# Antibody substitutions against a MarR family regulator

The target is a MarR family transcriptional regulator from Pseudomonadota, possibly a single domain of it.

Target sequence: MFTVQRIYAYRPDPEQTAVFIDRLYPRGIRKEVFATALWLKDITPSANLRRWYHENPAEHFDGFVSRYHEELHGDTEQTAIRQLLELERQHGSILLLTAVKDPHHSHVSALEQFLGTSFEYRD

Starting antibody Fv (chains H: and L:, each numbered sequentially; target residues carry no prefix): VH: EVKLEESGGGLVQPGGSMKLSCVASGITFSDYEMSWVRQSPEKGLEWVAEIRNKELNYATHYAASVKGRFTISRDDSKSSVYLQMNNLRPEDTGIYYCTTLPTDDIGAYYWGQGTSLTVSS VL: DIVLTQSPASLAVSLGQRATISCRASESLSDIPGAYPNWFQQRPGQPPKLLIYAASDLASGVPARFSGSGSGTDFSLNIHPMEEDDTAMYFCQQLSPDSQTFGGGTKLEIK

This is the structural model for those sequences.
């Protein structure tokens, strides 16, 4: 099971496996807190795709989802996906951390769609 | 269209006080962390202060050169950030820019046009 | 505080040639999350404009003739080919968790 939480509400818990799924370091998070999560950069959208999306988010979101799904078929991204799914099998519950303001309309929801599973979104 | 508009600059004598304002439009202001950066011919660009959003408890940080003299604040209901400047010195002279702070989104690093402050006898 | 030292202070480059601007940090940025430098362009009478973030990633709307590179303490901005509109001041910036630092700037002109 995957639960999505904004990293700013994250409290480290040794019983909870946490994975950070953004490309950029979340500036307001202390390094001691951040170090308790696995930073899975290879699952994130490319810098070029993110730049294209942010030029016009409202118009580009559907295209962003399609192109991100294409990227997720790459060797690097598939290795990251296998790592994530193996962690889920081992621990049963994975906390996905993001700095994104609206995870329901982002690479987080696009990844949920790609994996074909439902994420539980926390406030 | 995102817009940051500074105001409140002008001429002030050394030891005086001034308050700068910055009004944001085209963004959900309460989500953004905000900063003031100043520029002078002598020092170039110099960060002054920053204020986090509600999620980060409105935490503030200051450059050493202004700590204890300047106070950054915000009013999310007015989409505004402020800089209260006390005990002004000639070296505080410059153009003051209101900026957002970078997020995980690279397009969210906005700058205003600046407001001019002159501290002179 | 991390000090950023830019060089040269002034640079003149012929149209179509390569311009290289250096930014050196007073301590290694490899161990400071999020501290890798941004680069800004400032044309006369305008606010700074983001060109490069995280040392090497192009900001939205920035042409590919701008590039950034470096690691540790040594970073650079490259412009190739040099165009007339590239005459400006250029600044590097680092963002640590609780502070920001700018380089002293480099004036770039057409030779």
């Amino acid at each position: 099971m995957f639960t999505v939480q904004r990293i700013y509400a994250y409290r480290p818990d040794p019983e909870q496996t946490a994975v950070f799924i953004d490309r950029l370091y979340p500036r307001g998070i202390r390094k001691e807190v951040f170090a308790t999560a696995l930073w899975l950069k290879d699952i994130t959208p490319s810098a070029n795709l993110r730049r294209w999306y942010h030029e016009n988010p409202a118009e580009h979101f559907d295209g962003f989802v399609s192109r991100y799904h294409e990227e997720l078929h790459g060797d690097t991204e598939q290795t990251a996906i296998r790592q994530l799914l193996e962690l889920e099998r081992q621990h049963g519950s994975i906390l996905l951390l993001t700095a994104v303001k609206d995870p329901h309309h982002s690479h987080v929801s696009a990844l949920e769609q790609f994996l074909g599973t439902s994420f539980e979104y926390r406030d | 269209e995102v817009k940051l508009e500074e105001s409140g600059g002008g001429l002030v004598q050394p030891g005086g006080s001034m308050k700068l304002s910055c009004v944001a439009s085209g963004i959900t202001f309460s989500d953004y962390e905000m900063s003031w950066v100043r520029q002078s011919p002598e020092k170039g660009l110099e960060w002054v202060a920053e204020i986090r959003n509600k999620e980060l408890n409105y935490a503030t940080h200051y450059a050493a050169s202004v700590k204890g003299r300047f106070t950054i604040s915000r009013d999310d209901s007015k989409s505004s950030v402020y800089l209260q400047m006390n005990n002004l010195r000639p070296e505080d002279t410059g153009i003051y820019y209101c900026t957002t702070l970078p997020t995980d989104d690279i397009g969210a690093y906005y700058w205003g046009q600046g407001t001019s402050l002159t501290v002179s006898s | 505080d991390i000090v950023l030292t830019q060089s040269p202070a002034s640079l003149a480059v012929s149209l179509g040639q390569r311009a290289t601007i250096s930014c050196r940090a007073s301590e290694s940025l490899s161990d400071i999350p999020g501290a890798y430098p941004n680069w800004f362009q400032q044309r006369p009478g305008q606010p700074p404009k983001l060109l490069i973030y995280a040392a090497s990633d192009l900001a939205s709307g920035v042409p590919a003739r701008f590039s950034g590179s470096g690691s540790g303490t040594d970073f650079s901005l490259n412009i190739h080919p040099m165009e007339e509109d590239d005459t400006a001041m250029y600044f590097c910036q680092q963002l640590s968790p609780d502070s920001q630092t700018f380089g002293g700037g480099t004036k770039l002109e057409i030779k």

Every structure and every effect on binding here comes from computational prediction, not measurement.

## Round 1: H:E50W/L:A59Y/L:S60Y

Q: What happens when aromatic residues enter CDR-H2 and CDR-L2?

A: Predicted affinity falls sharply, and the starting design remains the current lead. H:E50 formed a salt bridge with R27, L:S60 hydrogen-bonded to the R51 backbone, and L:A59 grazed R51. The variant cannot be placed reliably, so lost charge pairing and crowding are only possible causes.

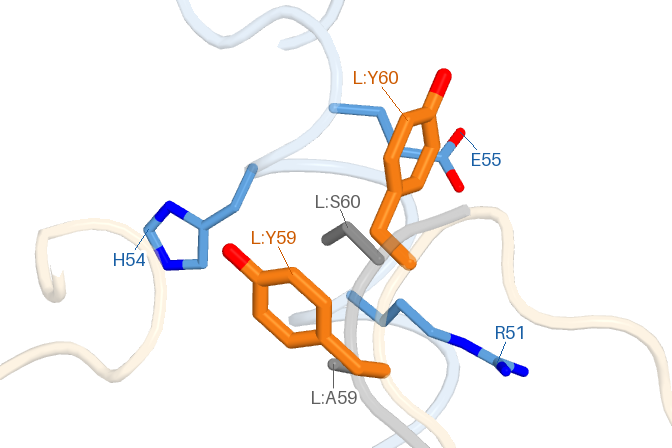
L:S60Y and L:A59Y overlaid on the earlier pose near R51, H54 and E55, with old side chains gray, new ones orange and target residues blue. The close-ups each come from a single predicted structure, whose polar contacts are dashed; only those that persist from model to model count as bonds in the text.

## Round 2: H:E55D/L:P37F

Q: How does a shorter CDR-H2 acid fare alongside a CDR-L1 phenylalanine?

A: The variant is predicted to bind better and becomes the current lead. H:D55 keeps the glutamate's salt bridge to R6 and packing on Y8. Neither residue at L:37 has a lasting target contact, but neighboring L:Y36 now packs on L24 and hydrogen-bonds to the Y25 backbone, while L:Y53 loses its hydrogen bond to R50. Replacing proline may let CDR-L1 settle differently, though neither substitution is tested alone.

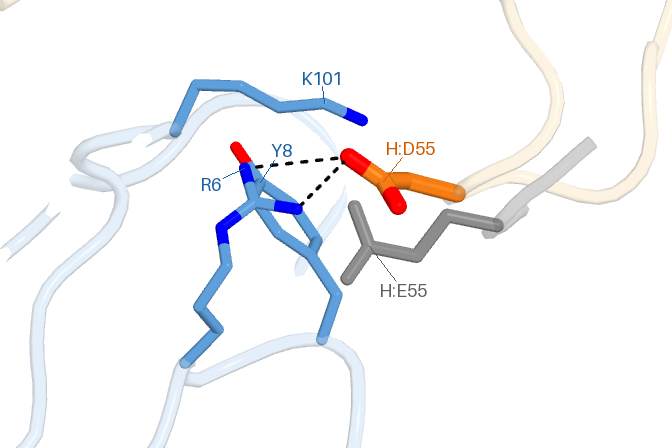
H:E55D beside R6, Y8 and K101.

## Round 3: L:D57P/L:P97A/L:S99I

Q: What follows from adding a proline to CDR-L2 and removing a proline and a serine from CDR-L3?

A: This is expected to be a much weaker binder and is dropped. L:D57 paired with R23 and packed on A47, while L:P97 and L:S99 only brushed R27. No dependable pose emerges. Losing the acid or altering either loop's backbone could be responsible.

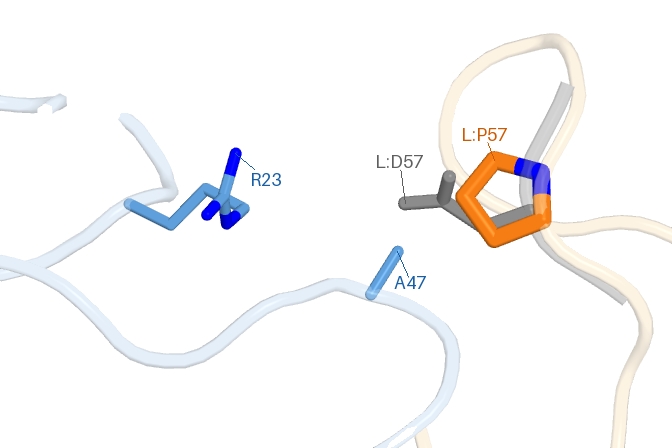
L:D57P near R23 and A47.

## Round 4: H:D31Q/H:D104W/L:L95D

Q: What if CDR-H1 and CDR-H3 each give up an aspartate and CDR-L3 gains one?

A: Predicted affinity decreases steeply, leaving the current lead in place. H:D31 lay against K101 and L:L95 against R27. H:D104 made a backbone hydrogen bond to R50, though it sat near the like-charged D22. The variant's placement is too uncertain to show which change matters.

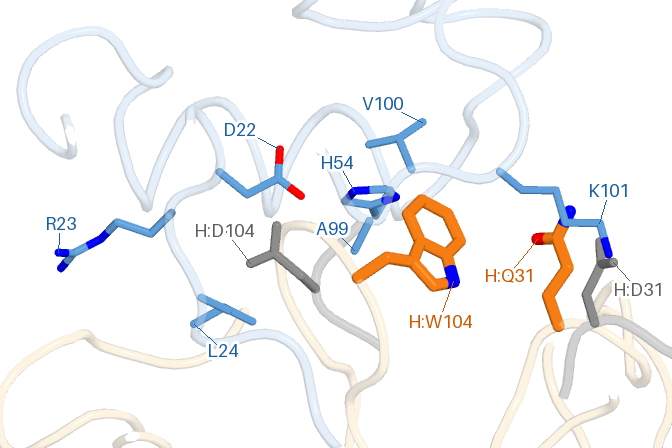
H:D104W and H:D31Q among D22, L24, H54, V100 and K101.

## Round 5: H:D104L/H:D105Y/L:P33F

Q: How does the design respond to more hydrophobic residues in CDR-H3 and CDR-L1?

A: It comes out far behind in the prediction and is discarded. Besides replacing H:D104, it changes H:D105, which lightly touched R50, H54, V100 and H107, and L:P33, which packed on Y25 and K31. There is no trustworthy pose, but removing acids may be costly against so basic a surface.

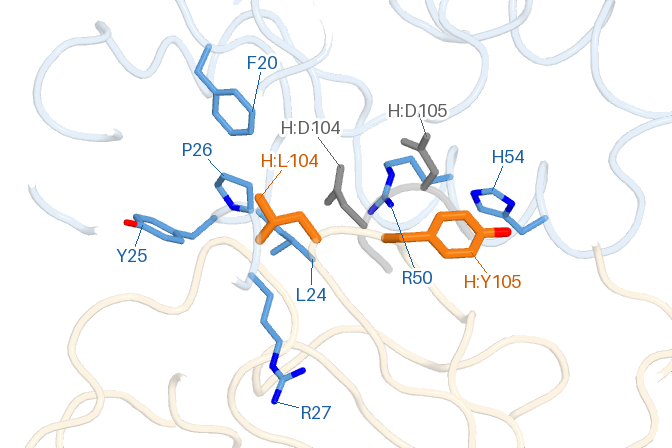
H:D104L and H:D105Y overlaid on the earlier pose near L24, R27, R50 and H54.

## Round 6: H:R52Q/L:D98Y

Q: What is the effect of neutralizing a CDR-H2 arginine and a CDR-L3 aspartate?

A: Predicted affinity is about the same, so the current lead stands. H:R52 packed on R27 and hydrogen-bonded to its backbone despite their shared positive charge, whereas H:Q52 makes no persistent contact. L:Y98 skims R27, as the aspartate did, and also G28. Relief from repulsion may offset the lost contacts.

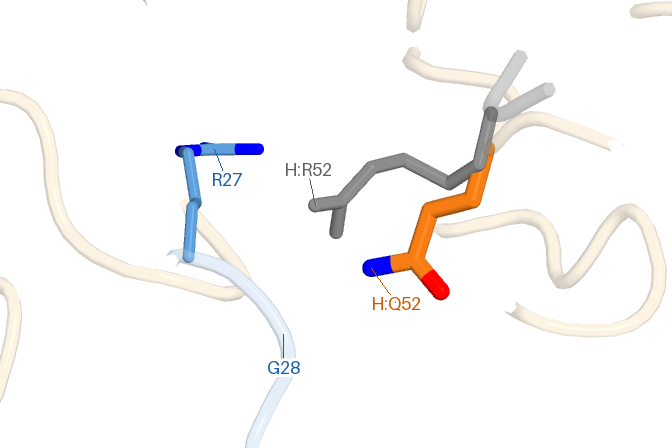
H:R52Q beside R27 and G28.

## Round 7: H:D31Y/L:G34K

Q: What do a CDR-H1 tyrosine and a CDR-L1 lysine do together?

A: The variant is predicted to bind far worse and is set aside. H:Y31 still packs on K101 and reaches D102, but lacks a charge to complement the lysine. L:K34 loses the glycine's faint contact with Y25 and R27. The pose shifts: H:D105 pairs with R50, H:D104 meets V100, and L:S60 replaces L:L58 against R51. A more positive binder plausibly suits this basic site poorly.

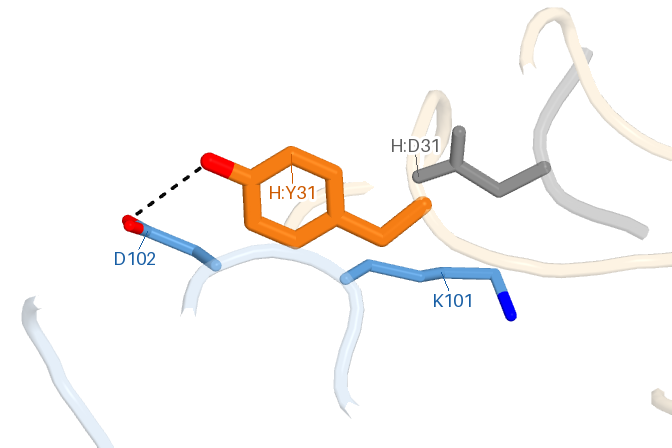
H:D31Y beside K101 and D102.

## Round 8: H:I106V/H:G107M

Q: What comes of trimming one CDR-H3 side chain and enlarging the next?

A: Predicted affinity rises, and both substitutions join the current lead. H:I106 packed on H54, which valine only grazes, and neither glycine nor methionine at H:107 holds a target contact. The contacts do not explain the gain.

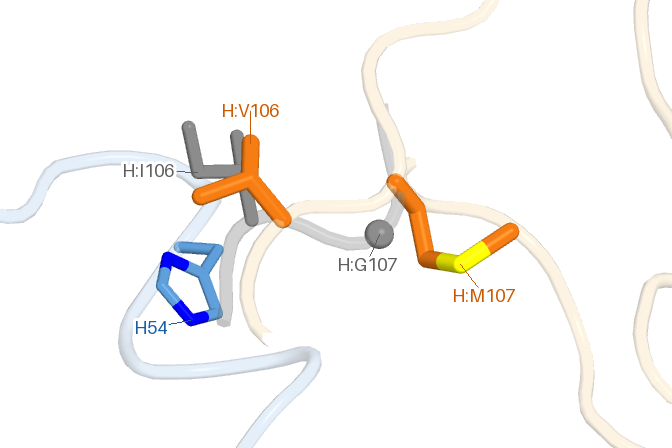
H:I106V and H:G107M near H54.

## Round 9: H:L56T/L:Y36P/L:L58F

Q: How do threonine in CDR-H2, proline in CDR-L1 and phenylalanine in CDR-L2 combine?

A: The result is expected to be a far weaker binder and is not kept. H:T56 preserves packing on Y8 and G28. L:P36, however, loses the tyrosine's packing on L24 and R27 and its hydrogen bond to the Y25 backbone. L:F58 keeps a backbone hydrogen bond to R51 but not the leucine's packing. The missing ring at L:36 is a likely contributor.

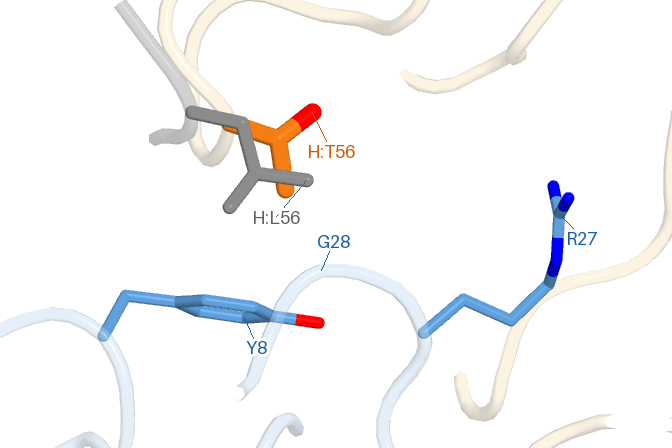
H:L56T near Y8, R27 and G28.

## Round 10: L:A59L/L:S60D

Q: What happens when two small CDR-L2 residues become leucine and aspartate?

A: Predicted affinity falls a long way, and the current lead is unchanged. Both originals lightly touched R51, the serine also E55. In a shifted pose, L:L59 packs on R51 while L:L58 ceases to, and L:D60 brushes N48 and W52. L:P97 gains a backbone hydrogen bond to R27. As in round 1, larger residues here may fit poorly against the target helix.

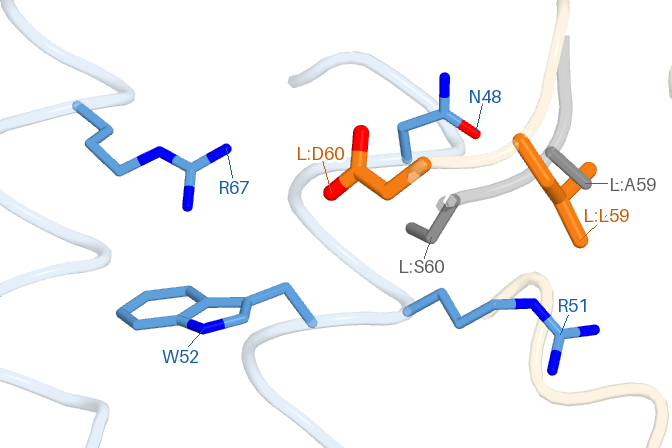
L:S60D and L:A59L near N48, R51 and W52, with the old binder overlaid on the new pose.

## Round 11: H:D104W/H:D105S

Q: What if the adjacent CDR-H3 aspartates become tryptophan and serine?

A: The variant is predicted to bind worse and is left behind. H:D104 packed on L24 and made a backbone hydrogen bond to R50; tryptophan instead packs on R50 and V100. H:D105 packed on V100 and made a backbone hydrogen bond to H54, which serine merely skims. The new packing apparently cannot repay the lost hydrogen bonds and negative charge.

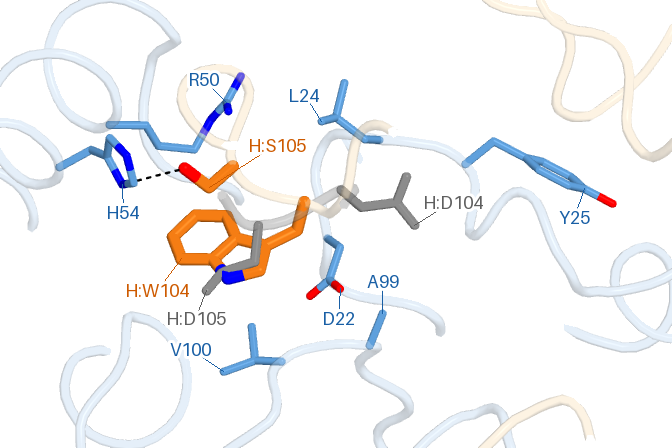
H:D104W and H:D105S among L24, R50, H54 and V100.

## Round 12: H:P102K/H:T103I/H:A108L

Q: How does CDR-H3 respond to a lysine and larger aliphatic residues?

A: This design comes out ahead in the prediction and becomes the current lead. None of the old residues made steady contact, and among the new ones only H:I103 does, packing on L24 and R27. H:D104 trades its L24 and R50 contacts for A99 and V100, while H:D105 packs on R50. Isoleucine suits leucine and the hydrocarbon stem of arginine, although its share of the gain is not isolated.

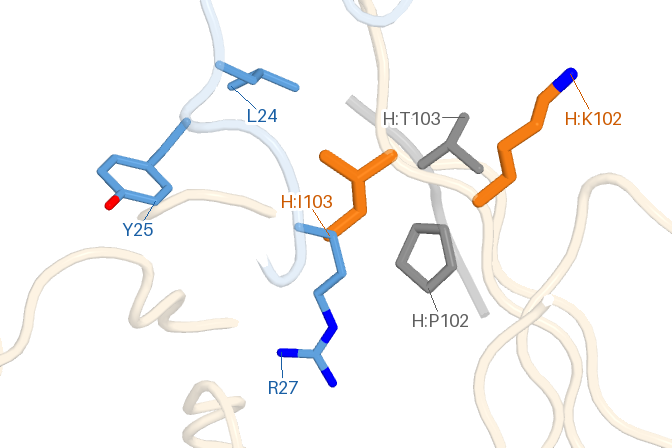
H:T103I and H:P102K near L24, Y25 and R27.

## Round 13: H:V106I/H:L108N

Q: What follows from restoring isoleucine at H:106 and making H:108 polar?

A: Predicted affinity holds roughly level, and neither substitution is adopted. H:106 moves from R50 and H54 to L24, and H:N108 grazes H54. H:L101 gains R27, H:I103 swaps L24 for Y8, and H:D104 hydrogen-bonds to the K101 backbone, while H:D31 and H:D105 lose their packing on K101 and R50, respectively. These gains and losses seem to cancel.

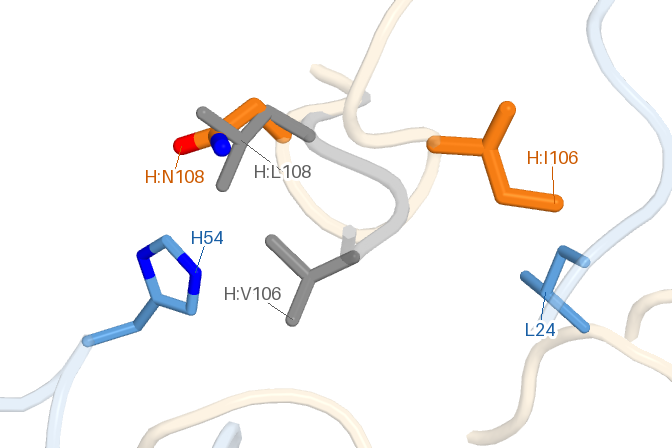
H:V106I and H:L108N near L24 and H54, with the old binder overlaid on the new pose.

## Round 14: H:I103L/L:G34L

Q: What does leucine do at these CDR-H3 and CDR-L1 positions?

A: Predicted affinity decreases, so the current lead stays. H:L103 packs on L24 and R27 as isoleucine did. L:L34 packs on Y25, which glycine hardly reached; L:Y36 also gains packing there, and L:D57 pairs with R50. These contacts leave the decline unexplained, though CDR-L1 may need glycine's backbone freedom, which would also fit round 7.

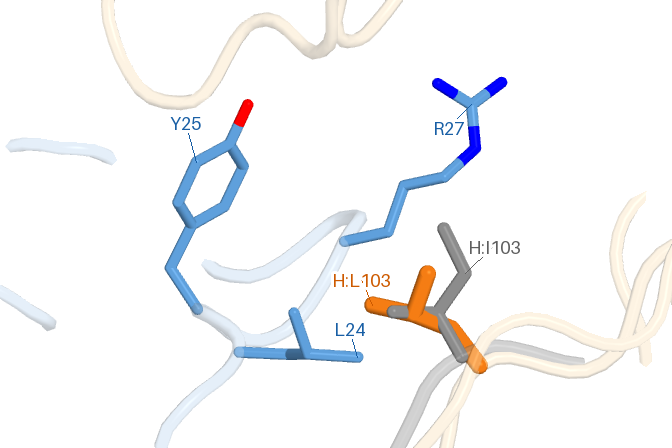
H:I103L beside L24, Y25 and R27.

## Round 15: H:R52K/H:L56V/L:Y36F

Q: What is the combined effect of conservative substitutions in CDR-H2 and CDR-L1?

A: The variant is expected to be a stronger binder and takes over as the current lead. H:K52 stays near the like-charged R27 but, unlike arginine, does not pack on it. H:V56 retains Y8 and G28. L:F36 keeps L24 and exchanges the hydrogen bond to Y25 for packing.

In CDR-H3, H:L101 now packs on R27, and H:I103 leaves L24 for Y8 and forms a backbone-to-backbone hydrogen bond with R27. H:D104 and H:D105 lose their packing on V100 and R50, respectively. The smaller side chains may give CDR-H3 room around R27.

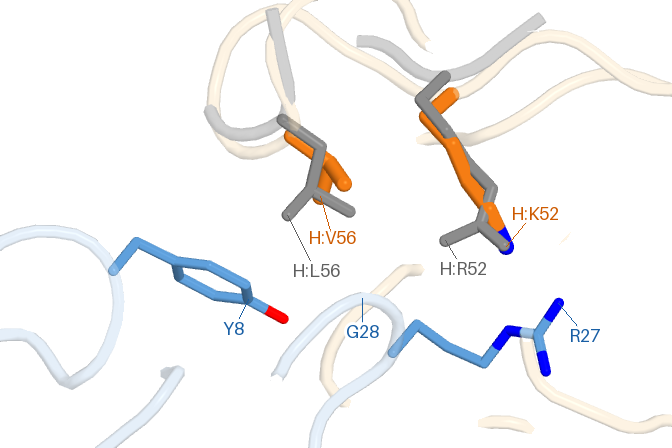
H:L56V and H:R52K near Y8, R27 and G28.

## Round 16: H:I103D/L:A59Y

Q: How does a CDR-H3 aspartate fare with a CDR-L2 tyrosine?

A: The pair is predicted to bind much worse and is not carried forward. H:D103 hydrogen-bonds to Y8 but loses isoleucine's packing on Y8 and R27 and its backbone bond to R27. L:Y59 loses alanine's backbone hydrogen bond to R51. H:M107 gains R50, but L:Y53 releases L24 and R50, and L:L58 releases R51. Either substitution could account for the decline, since contacts erode around both.

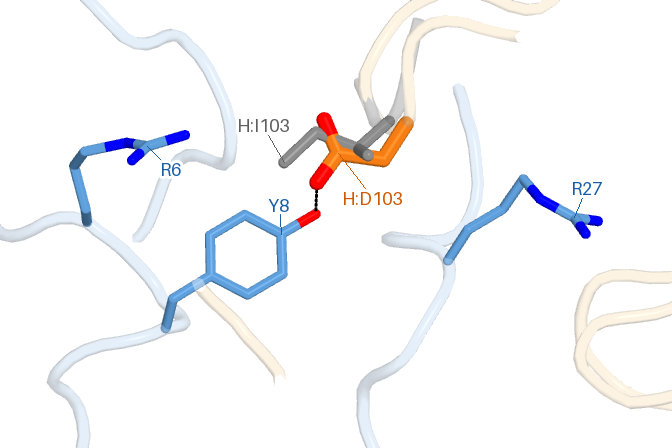
H:I103D near R6, Y8 and R27.

## What the predictions favor

The best design comes from round 15 and carries H:R52K/H:E55D/H:L56V/H:P102K/H:T103I/H:I106V/H:G107M/H:A108L/L:Y36F/L:P37F. It is predicted to bind far better than the start, with a confidently modelled interface.

Final sequence: VH: EVKLEESGGGLVQPGGSMKLSCVASGITFSDYEMSWVRQSPEKGLEWVAEIKNKDVNYATHYAASVKGRFTISRDDSKSSVYLQMNNLRPEDTGIYYCTTLKIDDVMLYYWGQGTSLTVSS VL: DIVLTQSPASLAVSLGQRATISCRASESLSDIPGAFFNWFQQRPGQPPKLLIYAASDLASGVPARFSGSGSGTDFSLNIHPMEEDDTAMYFCQQLSPDSQTFGGGTKLEIK

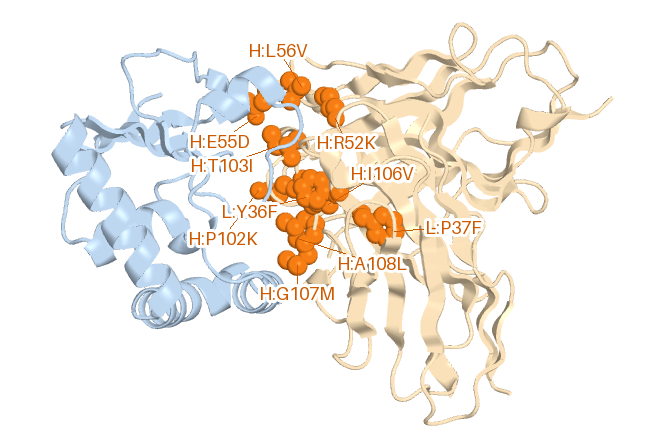
The whole final complex, with the target pale blue, the binder pale orange and side chains that differ from the start as orange spheres.

The predictions favor acids facing the target's basic residues: H:E33 and H:E50 at R27, H:D55 at R6, H:D31 at K101 and H:D105 at R50.

They also favor hydrophobic packing on the L24–G28 loop and Y8. Aliphatic H:L101, H:I103 and L:L95 surround R27, H:V56 covers Y8 and G28, and the rings of L:P33, L:F36 and L:Y53 meet L24 or Y25. Along the target helix, L:L58, H:M107 and H:L108 pack on R51 or H54, while small L:A59 and L:S60 hydrogen-bond to R51.

The changes to avoid, each seen only in combination, are enlarging L:G34, L:A59 or L:S60, removing the acids at H:31, H:50, H:104, H:105 or L:57, replacing the aromatic ring at L:36, and putting aspartate at H:103 or L:95, where hydrophobic side chains rest on R27.